The target is a CesT family type III secretion system chaperone from Enterobacterales, possibly a single domain of it: MMRSDKILKEFGNHIGVRNMIFDHQRSCSLMINKDNVIIINDIQDTSIMISCIIGPVSKQQISDSKTAMELLSMNMLFAAENGPYVGYEPNSSALVLSVTNNHEEMSPLIMESQISYLLQNKQHVTSTLAERGINLI

The starting binder is a nanobody, numbered sequentially rather than by an antibody scheme: EVQLVESGGGLVQPGGSLRLSCAASDYISSIFAVGWYRQAPGKGREFVAAIRDDGSTNYADSVKGRFTISRDNSKNTVYLQMNSLRAEDTAVYYCAAVKGPGSRKDYWGQGTQVTVSS

Here is the predicted structure of the unmutated complex.
């Protein structure tokens, strides 16, 4: 019984999902509002990483320097506000927003606030890219 | 910094009612979420109910239909109305809060005892 297992179980009770457990890869997935995939990862029982999938991106889009520069610029703004970080996951060809927290200070209310923040920023990232002519699938 | 003070606990017979209050040092309308938790002797802390700044609520299955969480911004207080109380509801009840989306810290009250005994 790791601390991260207890945290996930408590969070499950908080949102009404019984018996939330990490799989063999120490990952747990949630679907929120049919469209939003949230992934919770245990990082060696030291940290909890919470991620939101923004959406798939084509190889041509991610190879475009305009797209890379926009993502890098967003990360600088996020860093200044102690916000999430944007990443590219090449195996699934997806953009991902993530936050990582020390599991010693994690609680169900904090997890919910972080997830809400990720979902708000998913909309912000998508809109910002679209305003600059970068439309995700 | 948010300070939370619970009140309204006590001794009550099965089937009875109690209303718990959680008074906050900050404006409750500026707080993202407030939750109630409980801990019985020798058991882990469990979720009871939560209310968010948009008014949405959720409840543990064990209390649905019996407990109601609400807030009164004019009194800067969140309430937990507990009806049809059972012996298994006996616990120390804590309120907890997070100030905003993306918050990395929560705040907890000291707890109030609820005892359901015939």
């Amino acid at each position: 019984m790791m601390r991260s297992d207890k945290i996930l179980k408590e969070f499950g009770n908080h949102i009404g999902v019984r018996n939330m457990i990490f799989d063999h890869q120490r990952s747990c997935s949630l679907m929120i509002n049919k469209d939003n995939v949230i992934i919770i990862n245990d990082i060696q029982d030291t940290s909890i990483m919470i991620s939101c999938i923004i959406g798939p991106v084509s190889k041509q889009q991610i190879s475009d320097s305009k797209t890379a520069m926009e993502l890098l610029s967003m990360n600088m703004l996020f860093a200044a506000e102690n916000g999430p970080y944007v990443g590219y996951e090449p195996n699934s060809s997806a953009l991902v927003l993530s936050v990582t927290n020390n599991h010693e200070e994690m609680s169900p209310l904090i997890m919910e606030s972080q997830i809400s923040y990720l979902l708000q920023n998913k909309q912000h990232v998508t809109s910002t890219l679209a305003e600059r002519g970068i439309n995700l699938i | 910094e948010v300070q939370l003070v619970e009140s309204g606990g006590g001794l009550v017979q099965p089937g009875g009612s109690l209303r718990l209050s959680c008074a906050a040092s900050d404006y409750i309308s500026s707080i993202f979420a407030v939750g109630w938790y409980r801990q019985a002797p020798g058991k882990g802390r469990e979720f009871v109910a939560a209310i968010r700044d948009d008014g949405s609520t959720n409840y543990a299955d064990s209390v649905k239909g019996r407990f109601t969480i609400s807030r009164d911004n004019s009194k800067n207080t969140v309430y937990l109305q507990m009806n049809s109380l059972r012996a298994e509801d006996t616990a120390v009840y804590y309120c907890a809060a997070v100030k905003g989306p993306g918050s990395r810290k929560d705040y907890w009250g000291q707890g109030t005892q609820v005892t359901v005994s015939s």

The site centers on a target helix running from about Pro108 to Gln120, flanked by Asn13, His14 and Arg18 on one side and a strand carrying Thr100 and Asn101 on the other. The nanobody meets the helix with all three CDRs and with framework Tyr37, and forms salt bridges from Arg52 to target Glu112 and from Asp61 to target Arg18. All structures here are predictions, and effects on binding are inferred from how their interfaces score, not measured.

The first mutant, F32L+S103V, is level with the starting design by the score. In CDR1, Phe32 lies against target Glu112, Ser113 and Ser116, while leucine keeps only Ser113. CDR3 position 103 hydrogen-bonds to target Ser113 and Gln114 through its backbone, which valine does just as well. The starting design remains the current lead.

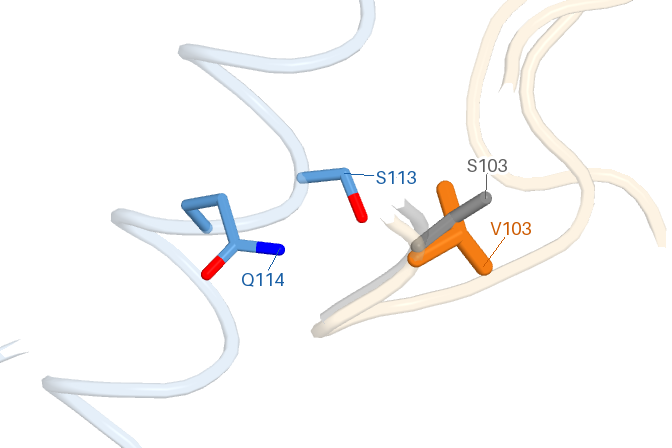
S103V beside Ser113 and Gln114, with the old side chain in gray, the new one in orange and target residues in blue. These views use one predicted model apiece and draw its polar contacts as dashes; a bond that most other predictions lack is treated as absent in the text.

F32K+K105R brings a large predicted loss. Lys32 gives up the phenylalanine's packing and only grazes target Ser116, while CDR3 position 105 just brushes target Ile110 with either side chain. The lysine is the likelier cause, though the pair is not separated.

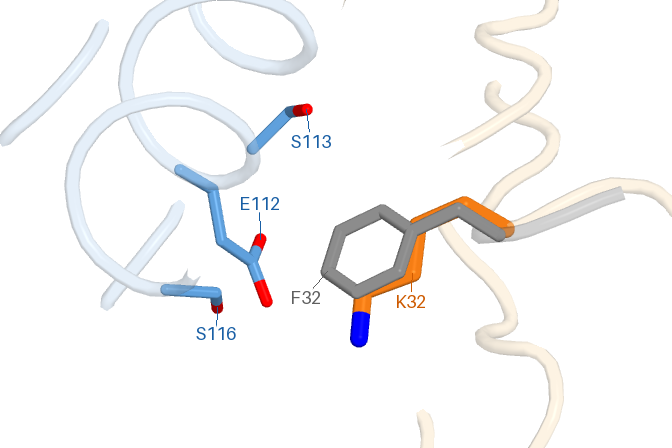
F32K near target Glu112, Ser113 and Ser116.

G102D is far inferior by the score. Gly102 in CDR3 makes a backbone-to-backbone hydrogen bond with target Ser113 and another bond to Gln114. With aspartate, the complex cannot be modelled reliably. Such a close approach to the helix probably leaves little room for a side chain.

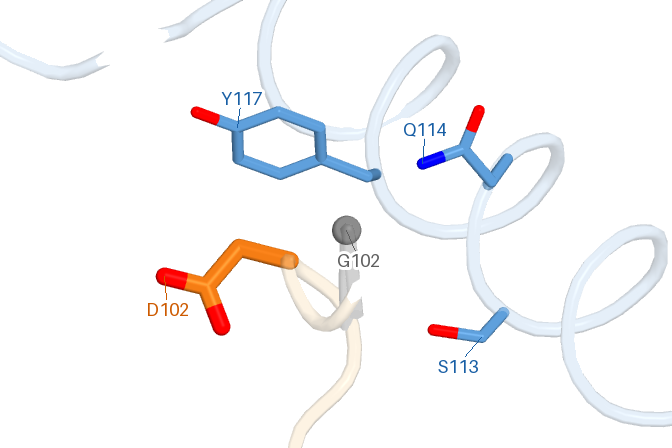
G102D with target Ser113, Gln114 and Tyr117.

A large predicted loss also follows R104P. From CDR3, Arg104 reaches the target's strand, hydrogen-bonding to Asn101 and the backbone of Thr100. Proline has neither the length nor the donors for this and makes only glancing contacts. It may also distort the loop.

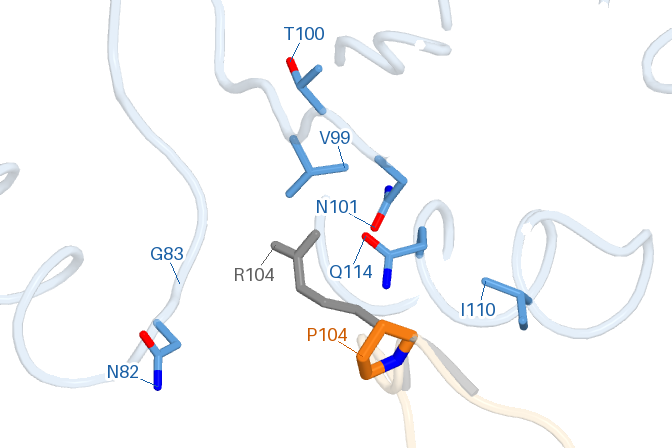
R104P among target residues including Thr100, Asn101, Ile110 and Gln114.

P101R+S103A is a predicted gain and becomes the current lead. Pro101 in CDR3 rests on target Tyr117 alone, whereas arginine stretches along Ser116, Tyr117 and Gln120 and hydrogen-bonds to Ser116. Ala103 keeps the serine's backbone bonds, although binder Gly102 loses its bond to target Gln114. The broader contact could explain the gain, but either mutation may contribute.

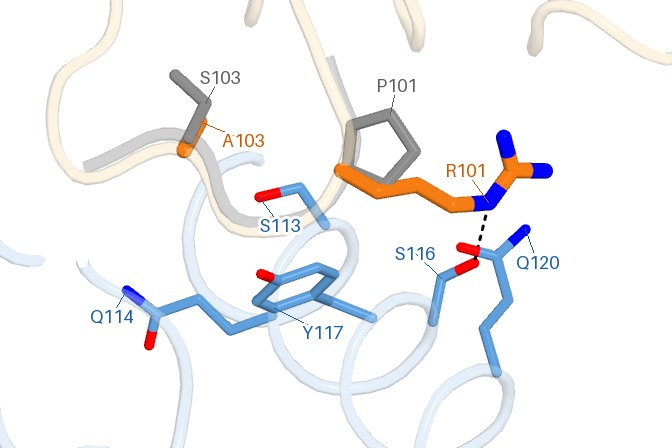
P101R+S103A along target Ser113, Gln114, Ser116, Tyr117 and Gln120.

I28L+G35A, both in CDR1, is superior by the score and is carried forward. Position 28 has no lasting target contact before or after. Gly35 hardly reaches target Leu109, but alanine's methyl group presses against it, plausibly filling a small hydrophobic gap. Binder Tyr37 also gains a hydrogen bond to target His14, while binder Arg52 loses its packing against target Glu112.

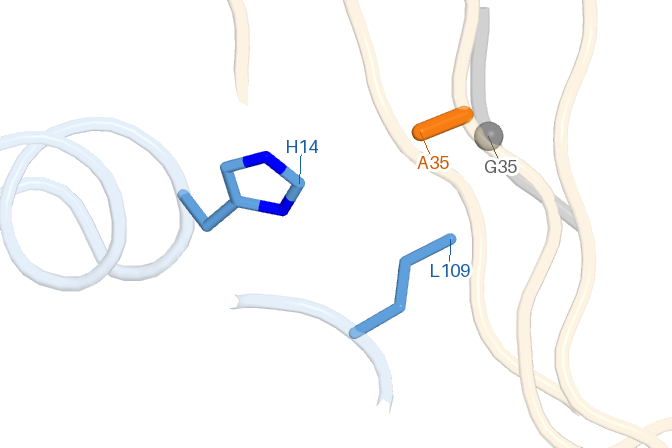
G35A next to target His14 and Leu109.

With A103S+D106A, the predicted loss is large. Position 103 returns to its original serine with the same backbone bonds. Asp106 in CDR3 hydrogen-bonds to target Ser107 and lies against Ile110, and alanine retains only the Ile110 contact. The binder's Tyr37 bond to target His14 disappears too. The missing carboxylate is the natural suspect, though it is not tested alone here.

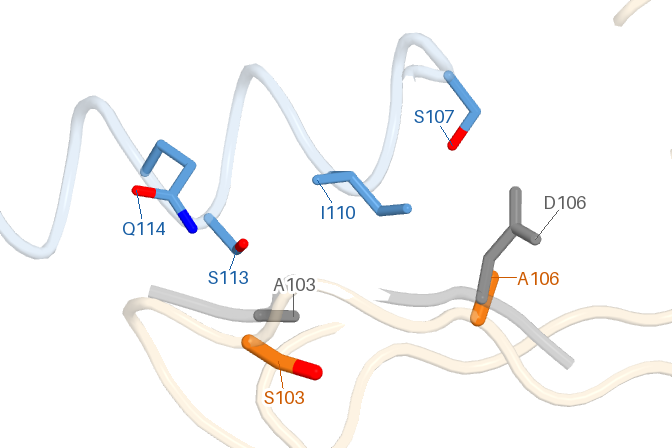
A103S+D106A with target Ser107, Ile110, Ser113 and Gln114.

D106F on its own is far inferior to the current lead by the score, and yields no trustworthy binding pose. Phenylalanine might seem a good partner for target Ile110, but it is bulky and cannot hydrogen-bond to Ser107. This spot appears to favor a compact polar group.

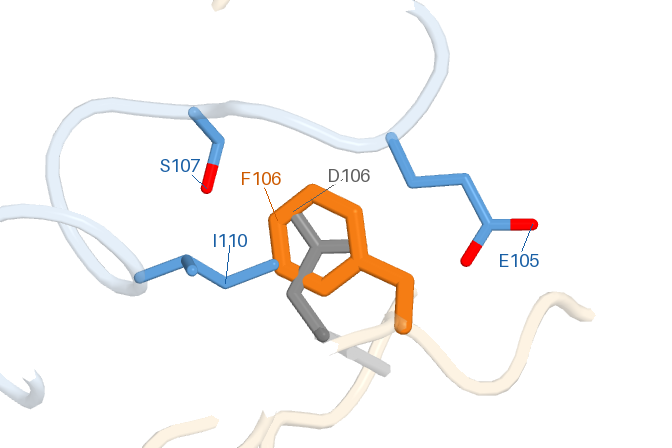
D106F near target Glu105, Ser107 and Ile110.

A33M delivers a predicted gain and takes over as the current lead. Ala33 in CDR1 scarcely touches target Leu109, while the longer, flexible methionine settles against both Leu109 and Glu112. Binder Ala96 now meets target Leu109 as well, and binder Val98 meets target Ser113. The gain belongs to this one mutation and probably reflects a snugger fit around the leucine.

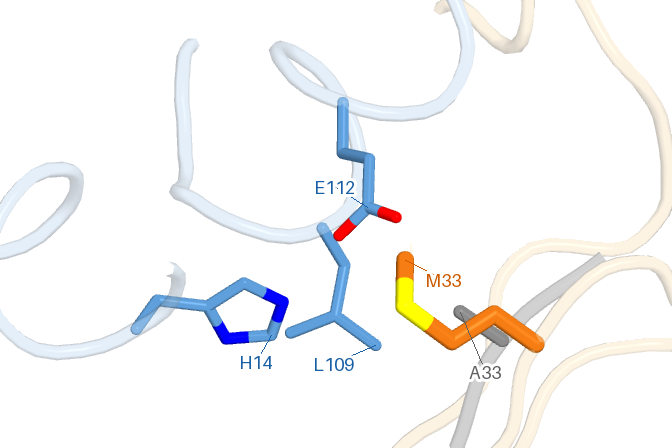
A33M with target His14, Leu109 and Glu112.

F32R+G102P is inferior by the score. Arg32 lets go of target Ser113 and Ser116. Pro102 picks up contacts with target Gln114 and Tyr117 but loses the glycine's backbone bond to Ser113, and neighboring Arg101 comes away from target Ser116. Either mutation could be responsible, and the new packing does not appear to make up the difference.

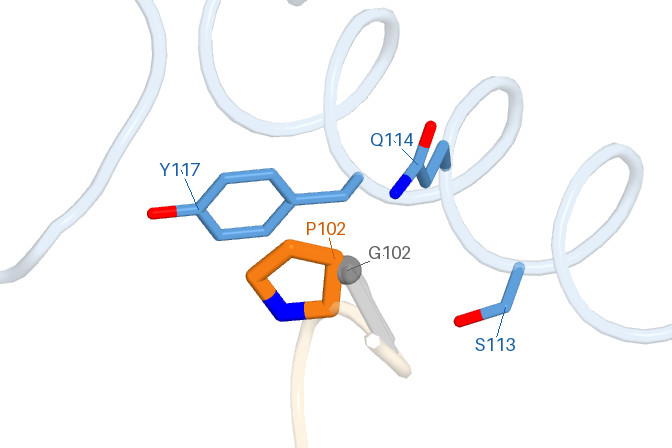
G102P beside target Ser113, Gln114 and Tyr117.

F32M makes no appreciable predicted difference, so Phe32 stays. Methionine holds on to target Ser113 but not Ser116, and binder Arg101 adds a contact with target Gln120. Taken with the leucine mutant, this suggests that position 32 accepts nonpolar side chains without needing a ring.

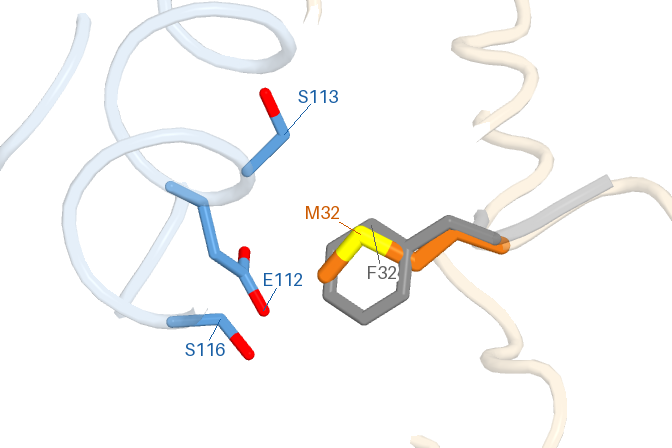
F32M near target Glu112, Ser113 and Ser116.

R104Y+D106E comes out as a predicted loss. Tyr104 trades the arginine's two hydrogen bonds for one to the backbone of target Asn82, plus packing against Asn101. Glu106 preserves the contacts with target Ser107 and Ile110, but binder Ala96 leaves target Leu109. The lost bonds to the strand may be the cost, or the longer acid may strain the fit.

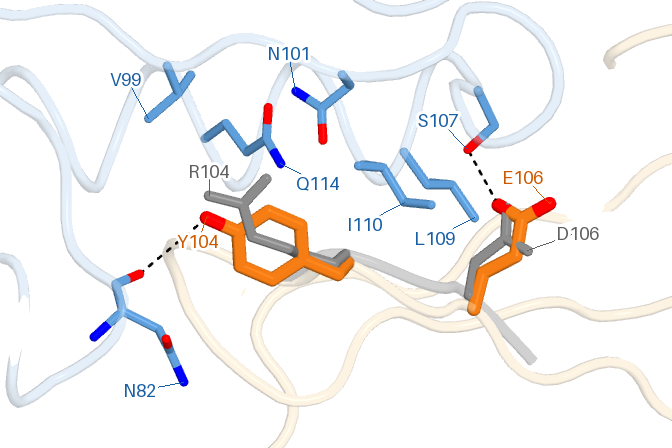
R104Y+D106E among target residues including Asn82, Asn101, Ser107 and Ile110.

By the score, M33R+D106Y is far inferior, and no dependable pose emerges. It replaces the methionine beside target Leu109 and Glu112 with a charged residue, and the aspartate at target Ser107 with a ring. Since D106F alone has a similar effect, the tyrosine could be enough, leaving Arg33 hard to judge.

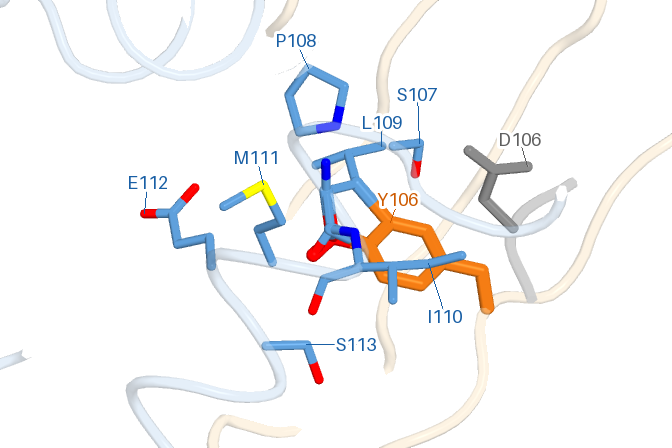
D106Y beside the target stretch from Ser107 to Ser113.

L28I+R101P ties with the current lead by the score and is not adopted. Both mutations restore starting residues. Position 28 still has no stable contact, and Pro101 touches target Tyr117 and Gln120 but gives up the arginine's hold on Ser116. That hydrogen bond seems dispensable here, which cautions against crediting Arg101 for the earlier gain.

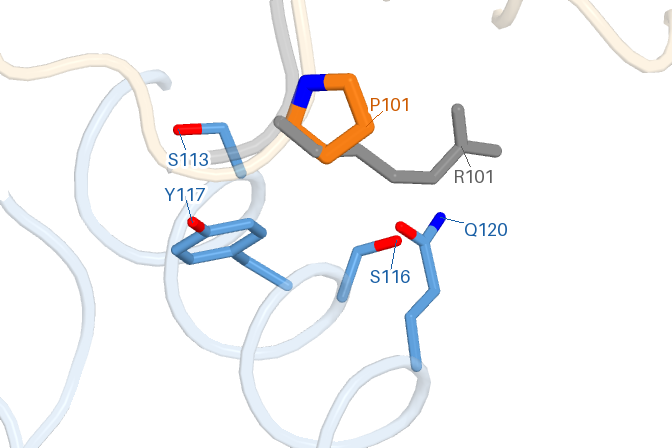
R101P with target Ser113, Ser116, Tyr117 and Gln120.

A35H+G100R produces a large predicted loss. His35 keeps target Leu109 and adds His14, but binder Tyr37 loses its bond to that histidine and binder Val98 slips off target Ser113. CDR3 position 100 only skims target Ser113 as either glycine or arginine. Crowding at 35 or an altered loop shape at 100 could each explain the result.

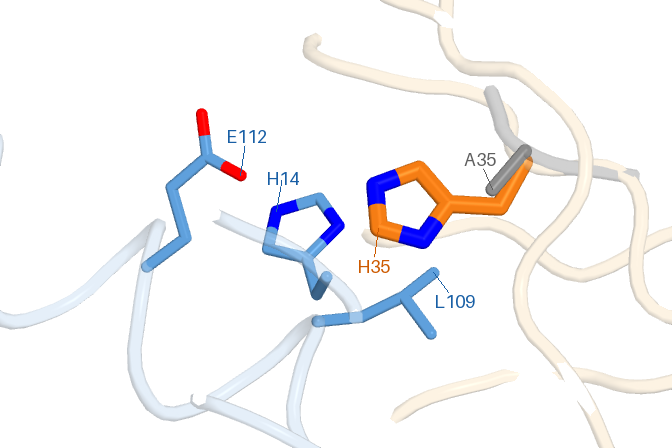
A35H with target His14, Leu109 and Glu112.

The best design carries I28L+A33M+G35A+P101R+S103A. It is far superior to the start by the score, and its interface is predicted with confidence: EVQLVESGGGLVQPGGSLRLSCAASDYLSSIFMVAWYRQAPGKGREFVAAIRDDGSTNYADSVKGRFTISRDNSKNTVYLQMNSLRAEDTAVYYCAAVKGRGARKDYWGQGTQVTVSS

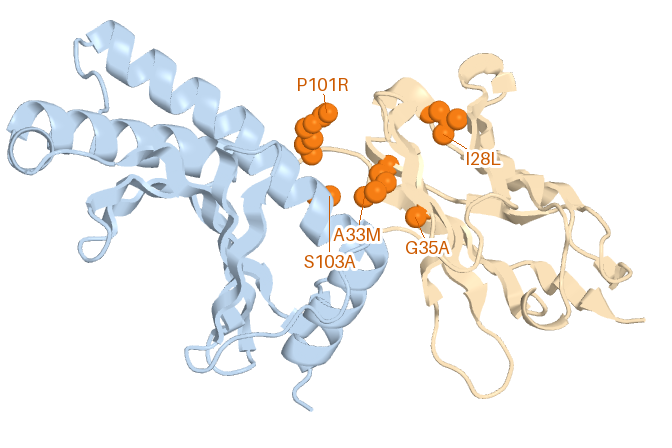
The whole final complex, with the target in pale blue, the binder in pale orange and side chains that differ from the start as orange spheres.

For this target, the predictions favor close nonpolar packing around its Leu109, supplied by the binder's Met33, Ala35, Tyr37, Ala96 and Val98. Methionine at 33 has the most direct support, while 35 seems best kept small. Position 32 does well with phenylalanine, methionine or leucine, and the mutants with lysine or arginine there both lose ground.

In CDR3, they favor glycine at 102 against target Ser113, arginine at 104 to reach target Thr100 and Asn101, and aspartate at 106 for target Ser107. Positions 101 and 103 look more forgiving, as does 28 in CDR1. At the edge of the site, the binder's Phe47, Arg52, Asn58 and Asp61 engage target Asn13, His14, Glu112 and Arg18, though none was varied. The clearest things to avoid, by these predictions, are aspartate at 102, proline at 104 and an aromatic ring at 106.